Mutating a helical minibinder against a Patescibacteria membrane-associated protein

The target is a membrane-associated protein from the Patescibacteria group, possibly just one domain of it. Its binding site is mostly helical and hydrophobic, with aromatics, methionines and glycines interrupted by a few polar side chains.

Target sequence: MKLDPKAFGMASGVLWGGAMLLMTVLAAANGYASDFLLMMSGIYPWWYSLTYFGAVVGAIYGFVDGFVGGWLFVWLYNRFVKE

The starting binder, 94 residues long: SEELKALKKELEAVKAAQLLLILLKIQFEFRSAIAYDLYKKKAKANPGMKDKLKRAKKEMIEFFKIFNKIHDALMSILIKREAELEAEIAALEN

Predicted complex (target, then binder):
């Protein structure tokens, strides 16, 4: 079974970006998991913060990160699914 | 048969969704491990960060409990739907 890399990447990106948006908003509003998310922010070195503006930045980083990961995974998977 | 084609298309989608959930979990675990290792190195160089590291680790563990619970529930639903679809397809092909 071959998978569509673009469709799979879009799904992965939306889910990852959406999760980052939601969690960053919750941290900004209530402090929920704020120390964990601050630790995670070390992977995303600029413009990402635990603020509402940072939630938008986090969604973009999450989407790009999830899309690239999902697209590459499916692309490699399809290379090994031949006959 | 149009019904058989639709069932096979849904089965492919259900299998793809399972792969997506597995990949998301692996990516989340991998990124969390990297983030923790980097944070640990910062705390080693700056003793004032020891409490921040401890809280971050505690929050990470609690968050993964929730994440794994949701992940396992979604996987269970998808595995069940896969089995149902396989049975329906087999019935129509016989």
């Amino acid at each position: 079974m071959k998978l569509d890399p673009k469709a799979f990447g879009m799904a992965s990106g939306v889910l990852w970006g959406g999760a980052m948006l939601l969690m960053t908003v919750l941290a900004a509003a209530n402090g929920y998991a704020s120390d964990f998310l601050l630790m995670m922010s070390g992977i995303y070195p600029w413009w990402y913060s635990l603020t509402y503006f940072g939630a938008v930045v986090g969604a973009i980083y999450g989407f790009v990160d999830g899309f690239v990961g999902g697209w590459l995974f499916v692309w490699l998977y399809n290379r090994f699914v031949k006959e | 048969s149009e019904e058989l084609k639709a069932l096979k298309k849904e089965l492919e989608a259900v299998k793809a969704a399972q792969l997506l959930l597995i990949l998301l979990k692996i990516q989340f675990e991998f990124r969390s491990a990297i983030a923790y290792d980097l944070y640990k190195k910062k705390a080693k160089a700056n003793p004032g960060m020891k409490d921040k590291l401890k809280r971050a680790k505690k929050e990470m563990i609690e968050f993964f409990k929730i994440f794994n619970k949701i992940h396992d529930a979604l996987m269970s639903i998808l595995i069940k739907r896969e089995a149902e679809l396989e049975a329906e397809i087999a019935a129509l092909e016989n």

The binder's first helix runs past target F8, W16 and M39, while its second covers the area around target D35 and F36. All structures and effects here are computed predictions, and none has been checked in an experiment. Each round mutates the working design, meaning the best binder so far.

Round 1 introduces A35G in the first helix, with no net change in predicted binding. Alanine rests against target M39, M40 and I43, whereas glycine only grazes M39 and I43. The methyl group apparently contributes little, and the working design stays as it is.

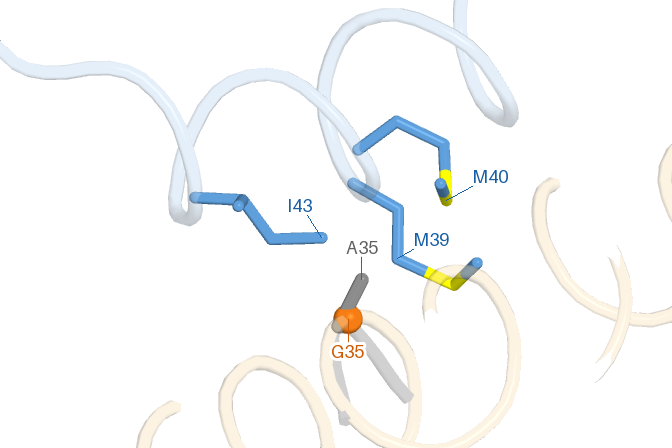
A35G, with the old side chain in gray, the new in orange, and target M39, M40 and I43 in blue. These views use one predicted model apiece and draw its polar contacts as dashes; a bond that most other predictions lack is treated as absent in the text.

In round 2, the Y39F variant's modelled grip is no tighter or looser than before. Either ring at this first-helix position lies against target M39, so the hydroxyl looks dispensable. Tyrosine stays.

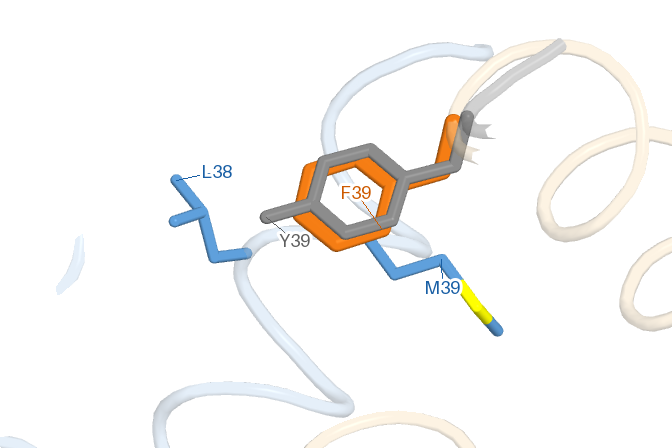
Y39F beside target L38 and M39.

With E59Y in round 3, the binder is expected to rank alongside the working design. This second-helix glutamate hydrogen-bonds to the backbone of target D35 and F36, but sits near D35's negative charge. Tyrosine gives up both the bonds and the repulsion, and leans on target A33 and F36. The trade may be even, and it is not kept.

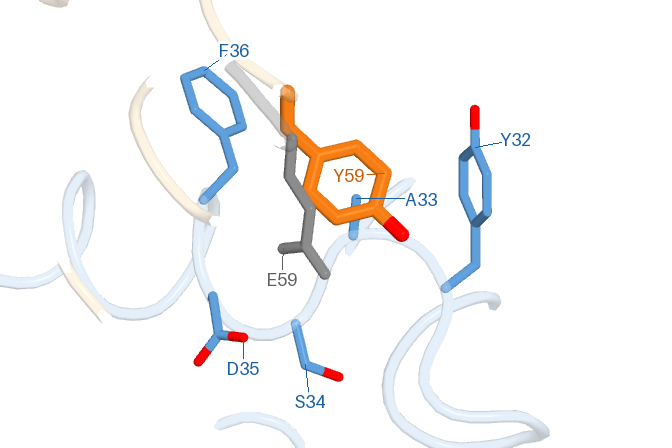
E59Y with target residues Y32 through F36.

Round 4 brings in E86K, which leaves predicted binding unchanged. Neither side chain at this second-helix position makes lasting contact with the target, which probably explains why reversing the charge does so little. Glutamate stays.

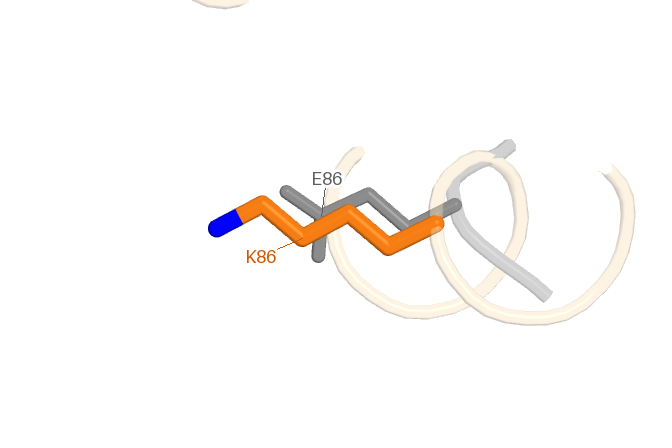
E86K, with no target residue near enough to draw.

In round 5, L23F gives a tighter predicted grip. The first-helix leucine touches target F8 and F73, and phenylalanine keeps both while reaching G69 and G70. Glycines leave a helix backbone exposed, and a flat ring plausibly covers that surface better than a branched side chain. L23F joins the working design.

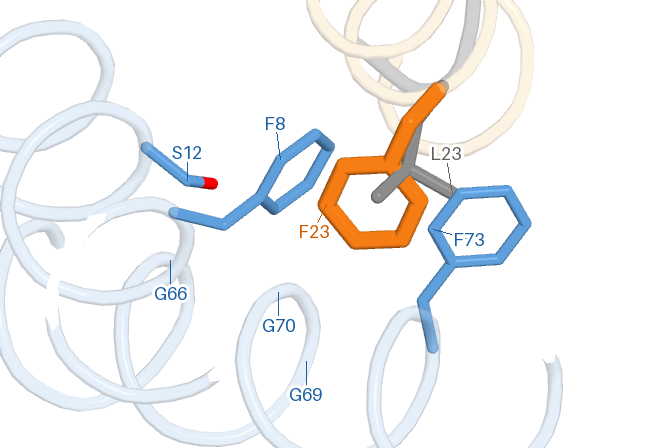
L23F among target F8, G69, G70 and F73.

With E59S in round 6, the binder ranks level with the working design in the predictions. Serine keeps the hydrogen bond to the backbone of target F36 but loses the one to D35. Shedding the unfavorable charge may compensate, and the mutation is set aside.

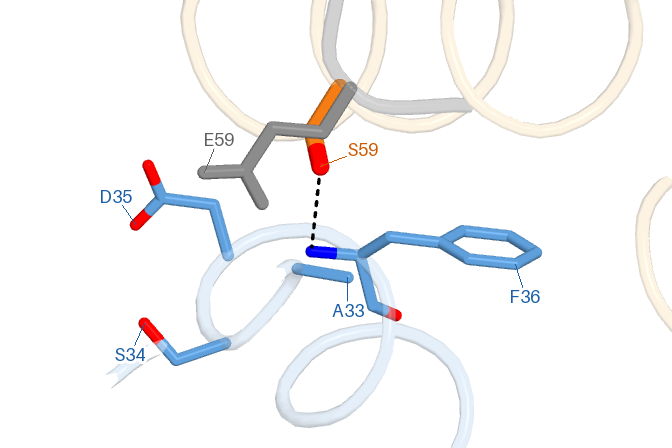
E59S near target A33, S34, D35 and F36.

Round 7 introduces A35M, with no net change in computed binding. Alanine now touches target M39 and M40, and methionine extends that to G42 and I43. There is room for a flexible chain, but the added contact brings no evident benefit, so alanine stays.

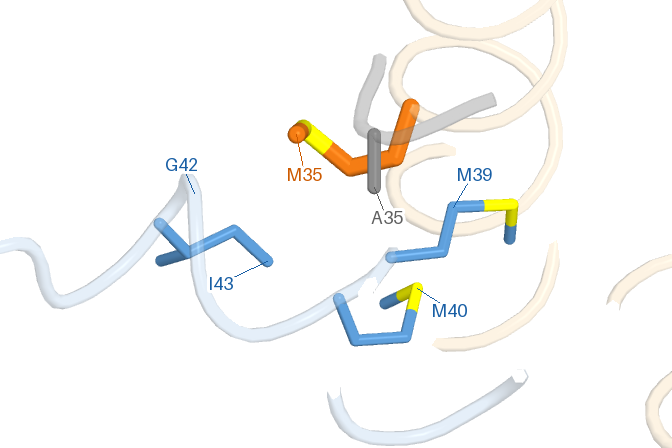
A35M beside target M39, M40, G42 and I43.

In round 8, the A16V variant is predicted to hold on about as tightly as before. This first-helix alanine only brushes target M1, L3 and F8. Valine settles against F8, while binder K15 loses target M1, perhaps offsetting the gain. It is not carried forward.

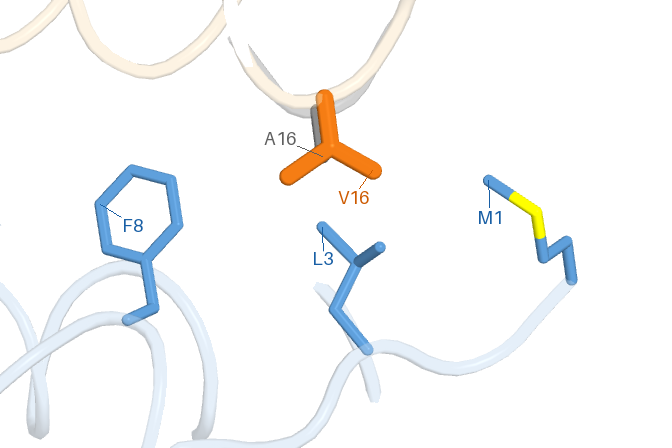
A16V near target M1, L3 and F8.

Round 9 repeats E59Y, now with binder F23 present, and the expected rank is again alongside the working design. Tyrosine once more exchanges the backbone hydrogen bonds for packing against target F36, keeping contact with A33. Glutamate remains.

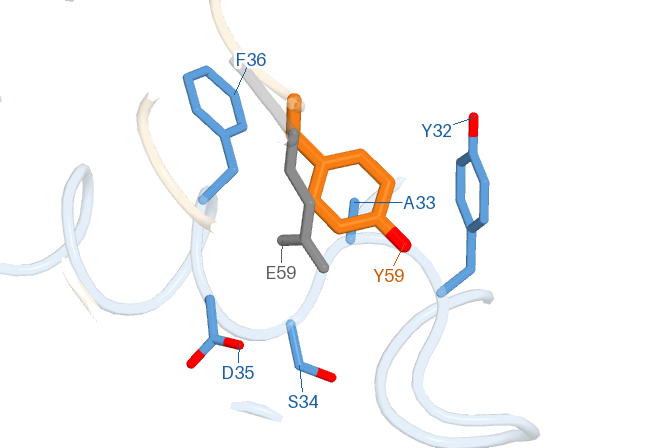
E59Y beside target Y32, A33, D35 and F36.

Introduced in round 10, F23H produces no net change in predicted binding. Histidine meets target F8, G69, G70 and F73 just as phenylalanine does, suggesting that a flat ring matters more here than strong hydrophobicity. The working design keeps phenylalanine.

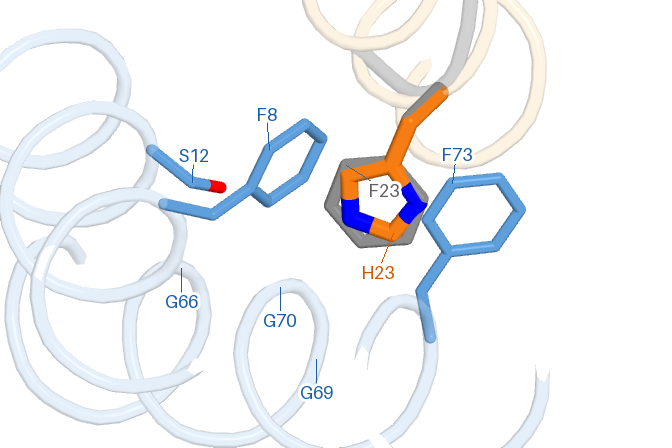
F23H among target F8, G69, G70 and F73.

In round 11, the Q27H variant's modelled grip is tighter than before. The first-helix glutamine hardly reaches target W16. Histidine lies against W16 and D65 and hydrogen-bonds to D65, while binder F23 gains contact with target S12 and binder R31 packs against D65. An imidazole likely suits this spot because it offers a ring to the tryptophan and a donor to the carboxylate. Q27H is carried forward.

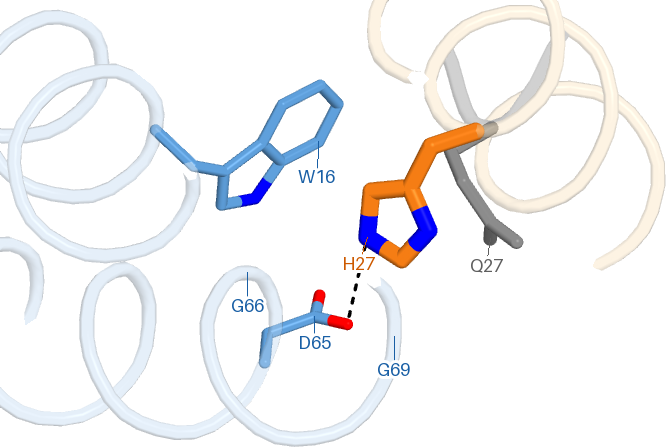
Q27H with target W16, D65, G66 and G69.

With A35L in round 12, the binder is predicted to rank below the working design. Leucine keeps target M40 but loses M39, and binder H27 and R31 stop packing against target D65. Since methionine is tolerated in an earlier background, size alone is an unlikely cause. Leucine's branching may instead nudge the helix out of position. Alanine stays.

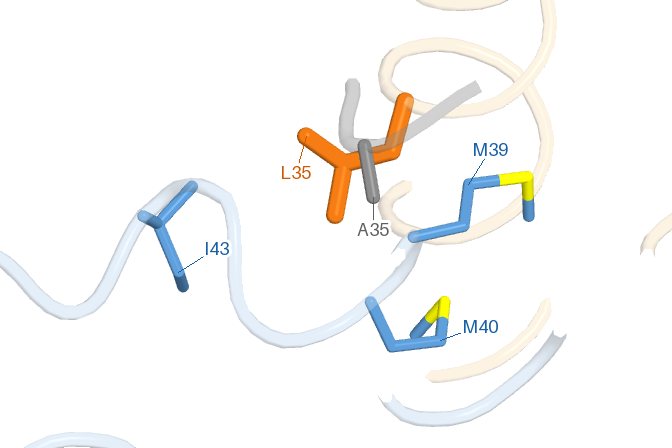
A35L beside target M39, M40 and I43.

Round 13 introduces F63Q and produces a gain in predicted binding. The second-helix phenylalanine touches target M23 and F36. Glutamine gives up M23, keeps F36, and both packs against and hydrogen-bonds to target Y32. Nearby, binder E59 picks up packing with target F36, and binder M60 with target M39. A polar partner seems to suit the loop tyrosine, and F63Q enters the working design.

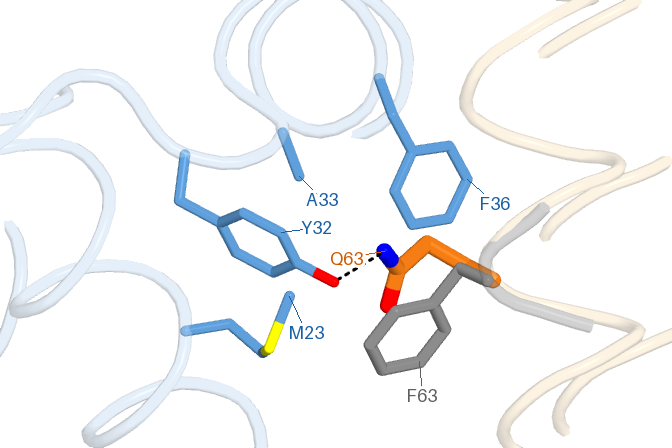
F63Q among target M23, Y32, A33 and F36.

In round 14, H27N loosens the computed grip. Asparagine loses the hydrogen bond and packing with target D65 and only skims W16. Both amides tried here fall short of histidine, so polarity without the ring's shape appears insufficient. Histidine is retained.

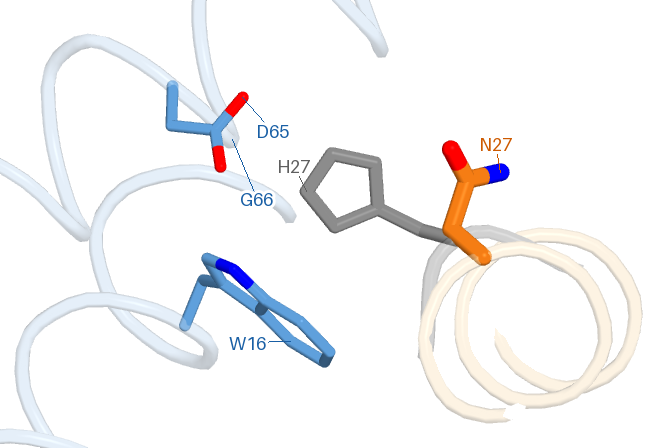
H27N near target W16, D65 and G66.

With R31V in round 15, the binder is expected to rank alongside the working design. The first-helix arginine touches target I43 and forms a salt bridge with D65. Valine loses the bridge but nestles against target W16, M40 and I43, which may make up the difference. Arginine stays.

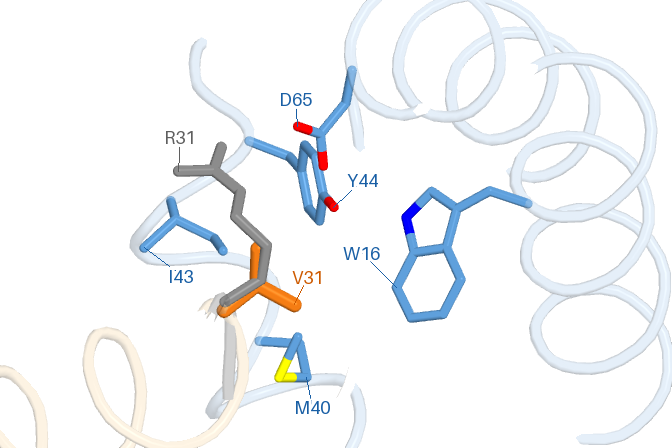
R31V among target W16, M40, I43 and D65.

Round 16 puts in R31E, with no net change in modelled binding. Glutamate keeps target I43 but places a like charge near D65, and binder A35 gains contact with I43. The contacts do not readily explain this tolerance, though with the valine result it suggests that the salt bridge is worth little. The mutation is dropped.

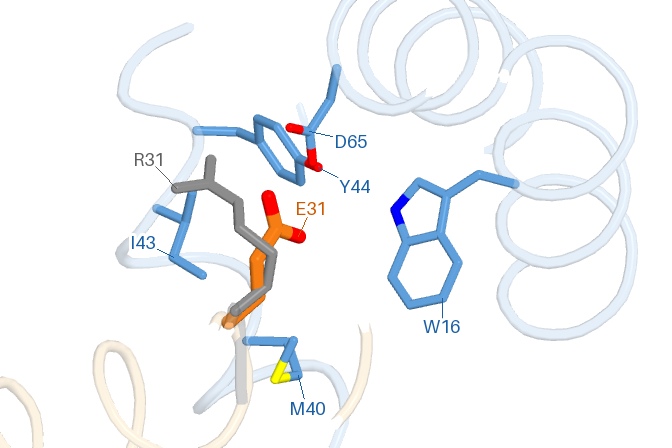
R31E among target W16, M40, I43 and D65.

In round 17, the E59L variant's predicted grip is neither tighter nor looser. Leucine covers target A33, D35 and F36 as glutamate does, without the hydrogen bonds or the charge repulsion. Those effects again seem to cancel, and glutamate is kept.

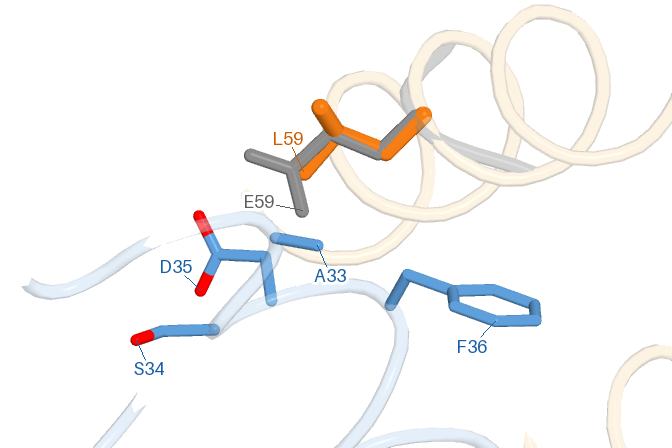
E59L beside target A33, S34, D35 and F36.

With F28W in round 18, the binder falls below the working design in the predictions. The first-helix phenylalanine spans target W16 and F36, while tryptophan holds only W16. The larger ring probably cannot sit so as to meet both, and phenylalanine stays.

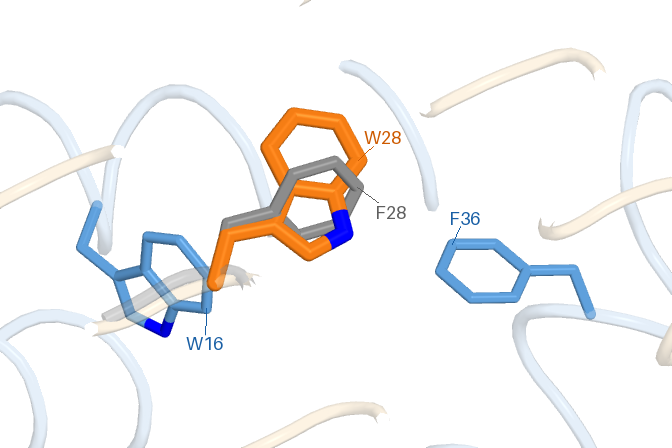
F28W with target W16 and F36.

The best design overall is L23F/Q27H/F63Q. It is predicted to bind far better than the starting binder, and its interface is modelled with confidence.

Final sequence: SEELKALKKELEAVKAAQLLLIFLKIHFEFRSAIAYDLYKKKAKANPGMKDKLKRAKKEMIEQFKIFNKIHDALMSILIKREAELEAEIAALEN

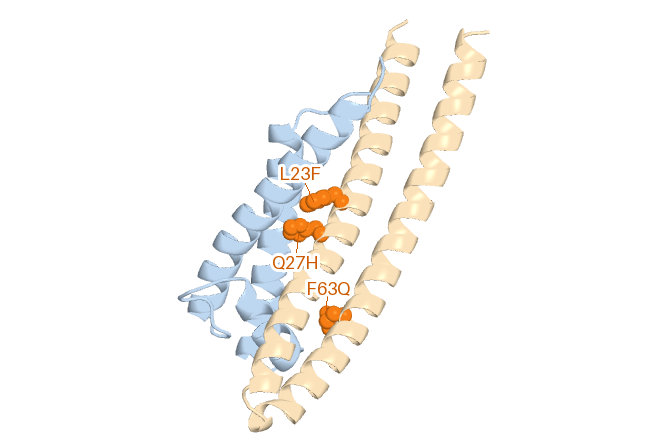
The final complex, with the target in pale blue, the binder in pale orange and the side chains that differ from the start as orange spheres.

For this target, the predictions favor a run of well-fitted rings on the binder's first helix. Position 23 does best with a flat ring, phenylalanine or histidine, over target G69 and G70 and next to F8 and F73. Position 27 favors histidine, which engages target W16 and D65 together, and position 28 favors phenylalanine spanning target W16 and F36. On the second helix, glutamine at 63 supplies a hydrogen bond to target Y32. Binder L20, L24, Y36 and M60 add hydrophobic packing around these positions, although no round tests them.

The models disfavor an amide at binder position 27, tryptophan at 28 and leucine at 35, where glycine, alanine and methionine are accepted. They are indifferent to the substitutions tried at 16, 31, 39, 59 and 86, even where a salt bridge or backbone hydrogen bonds disappear. Predicted binding here responds more to side-chain shape and well-placed hydrogen bonds with target D65 and Y32 than to matching charges or adding bulk.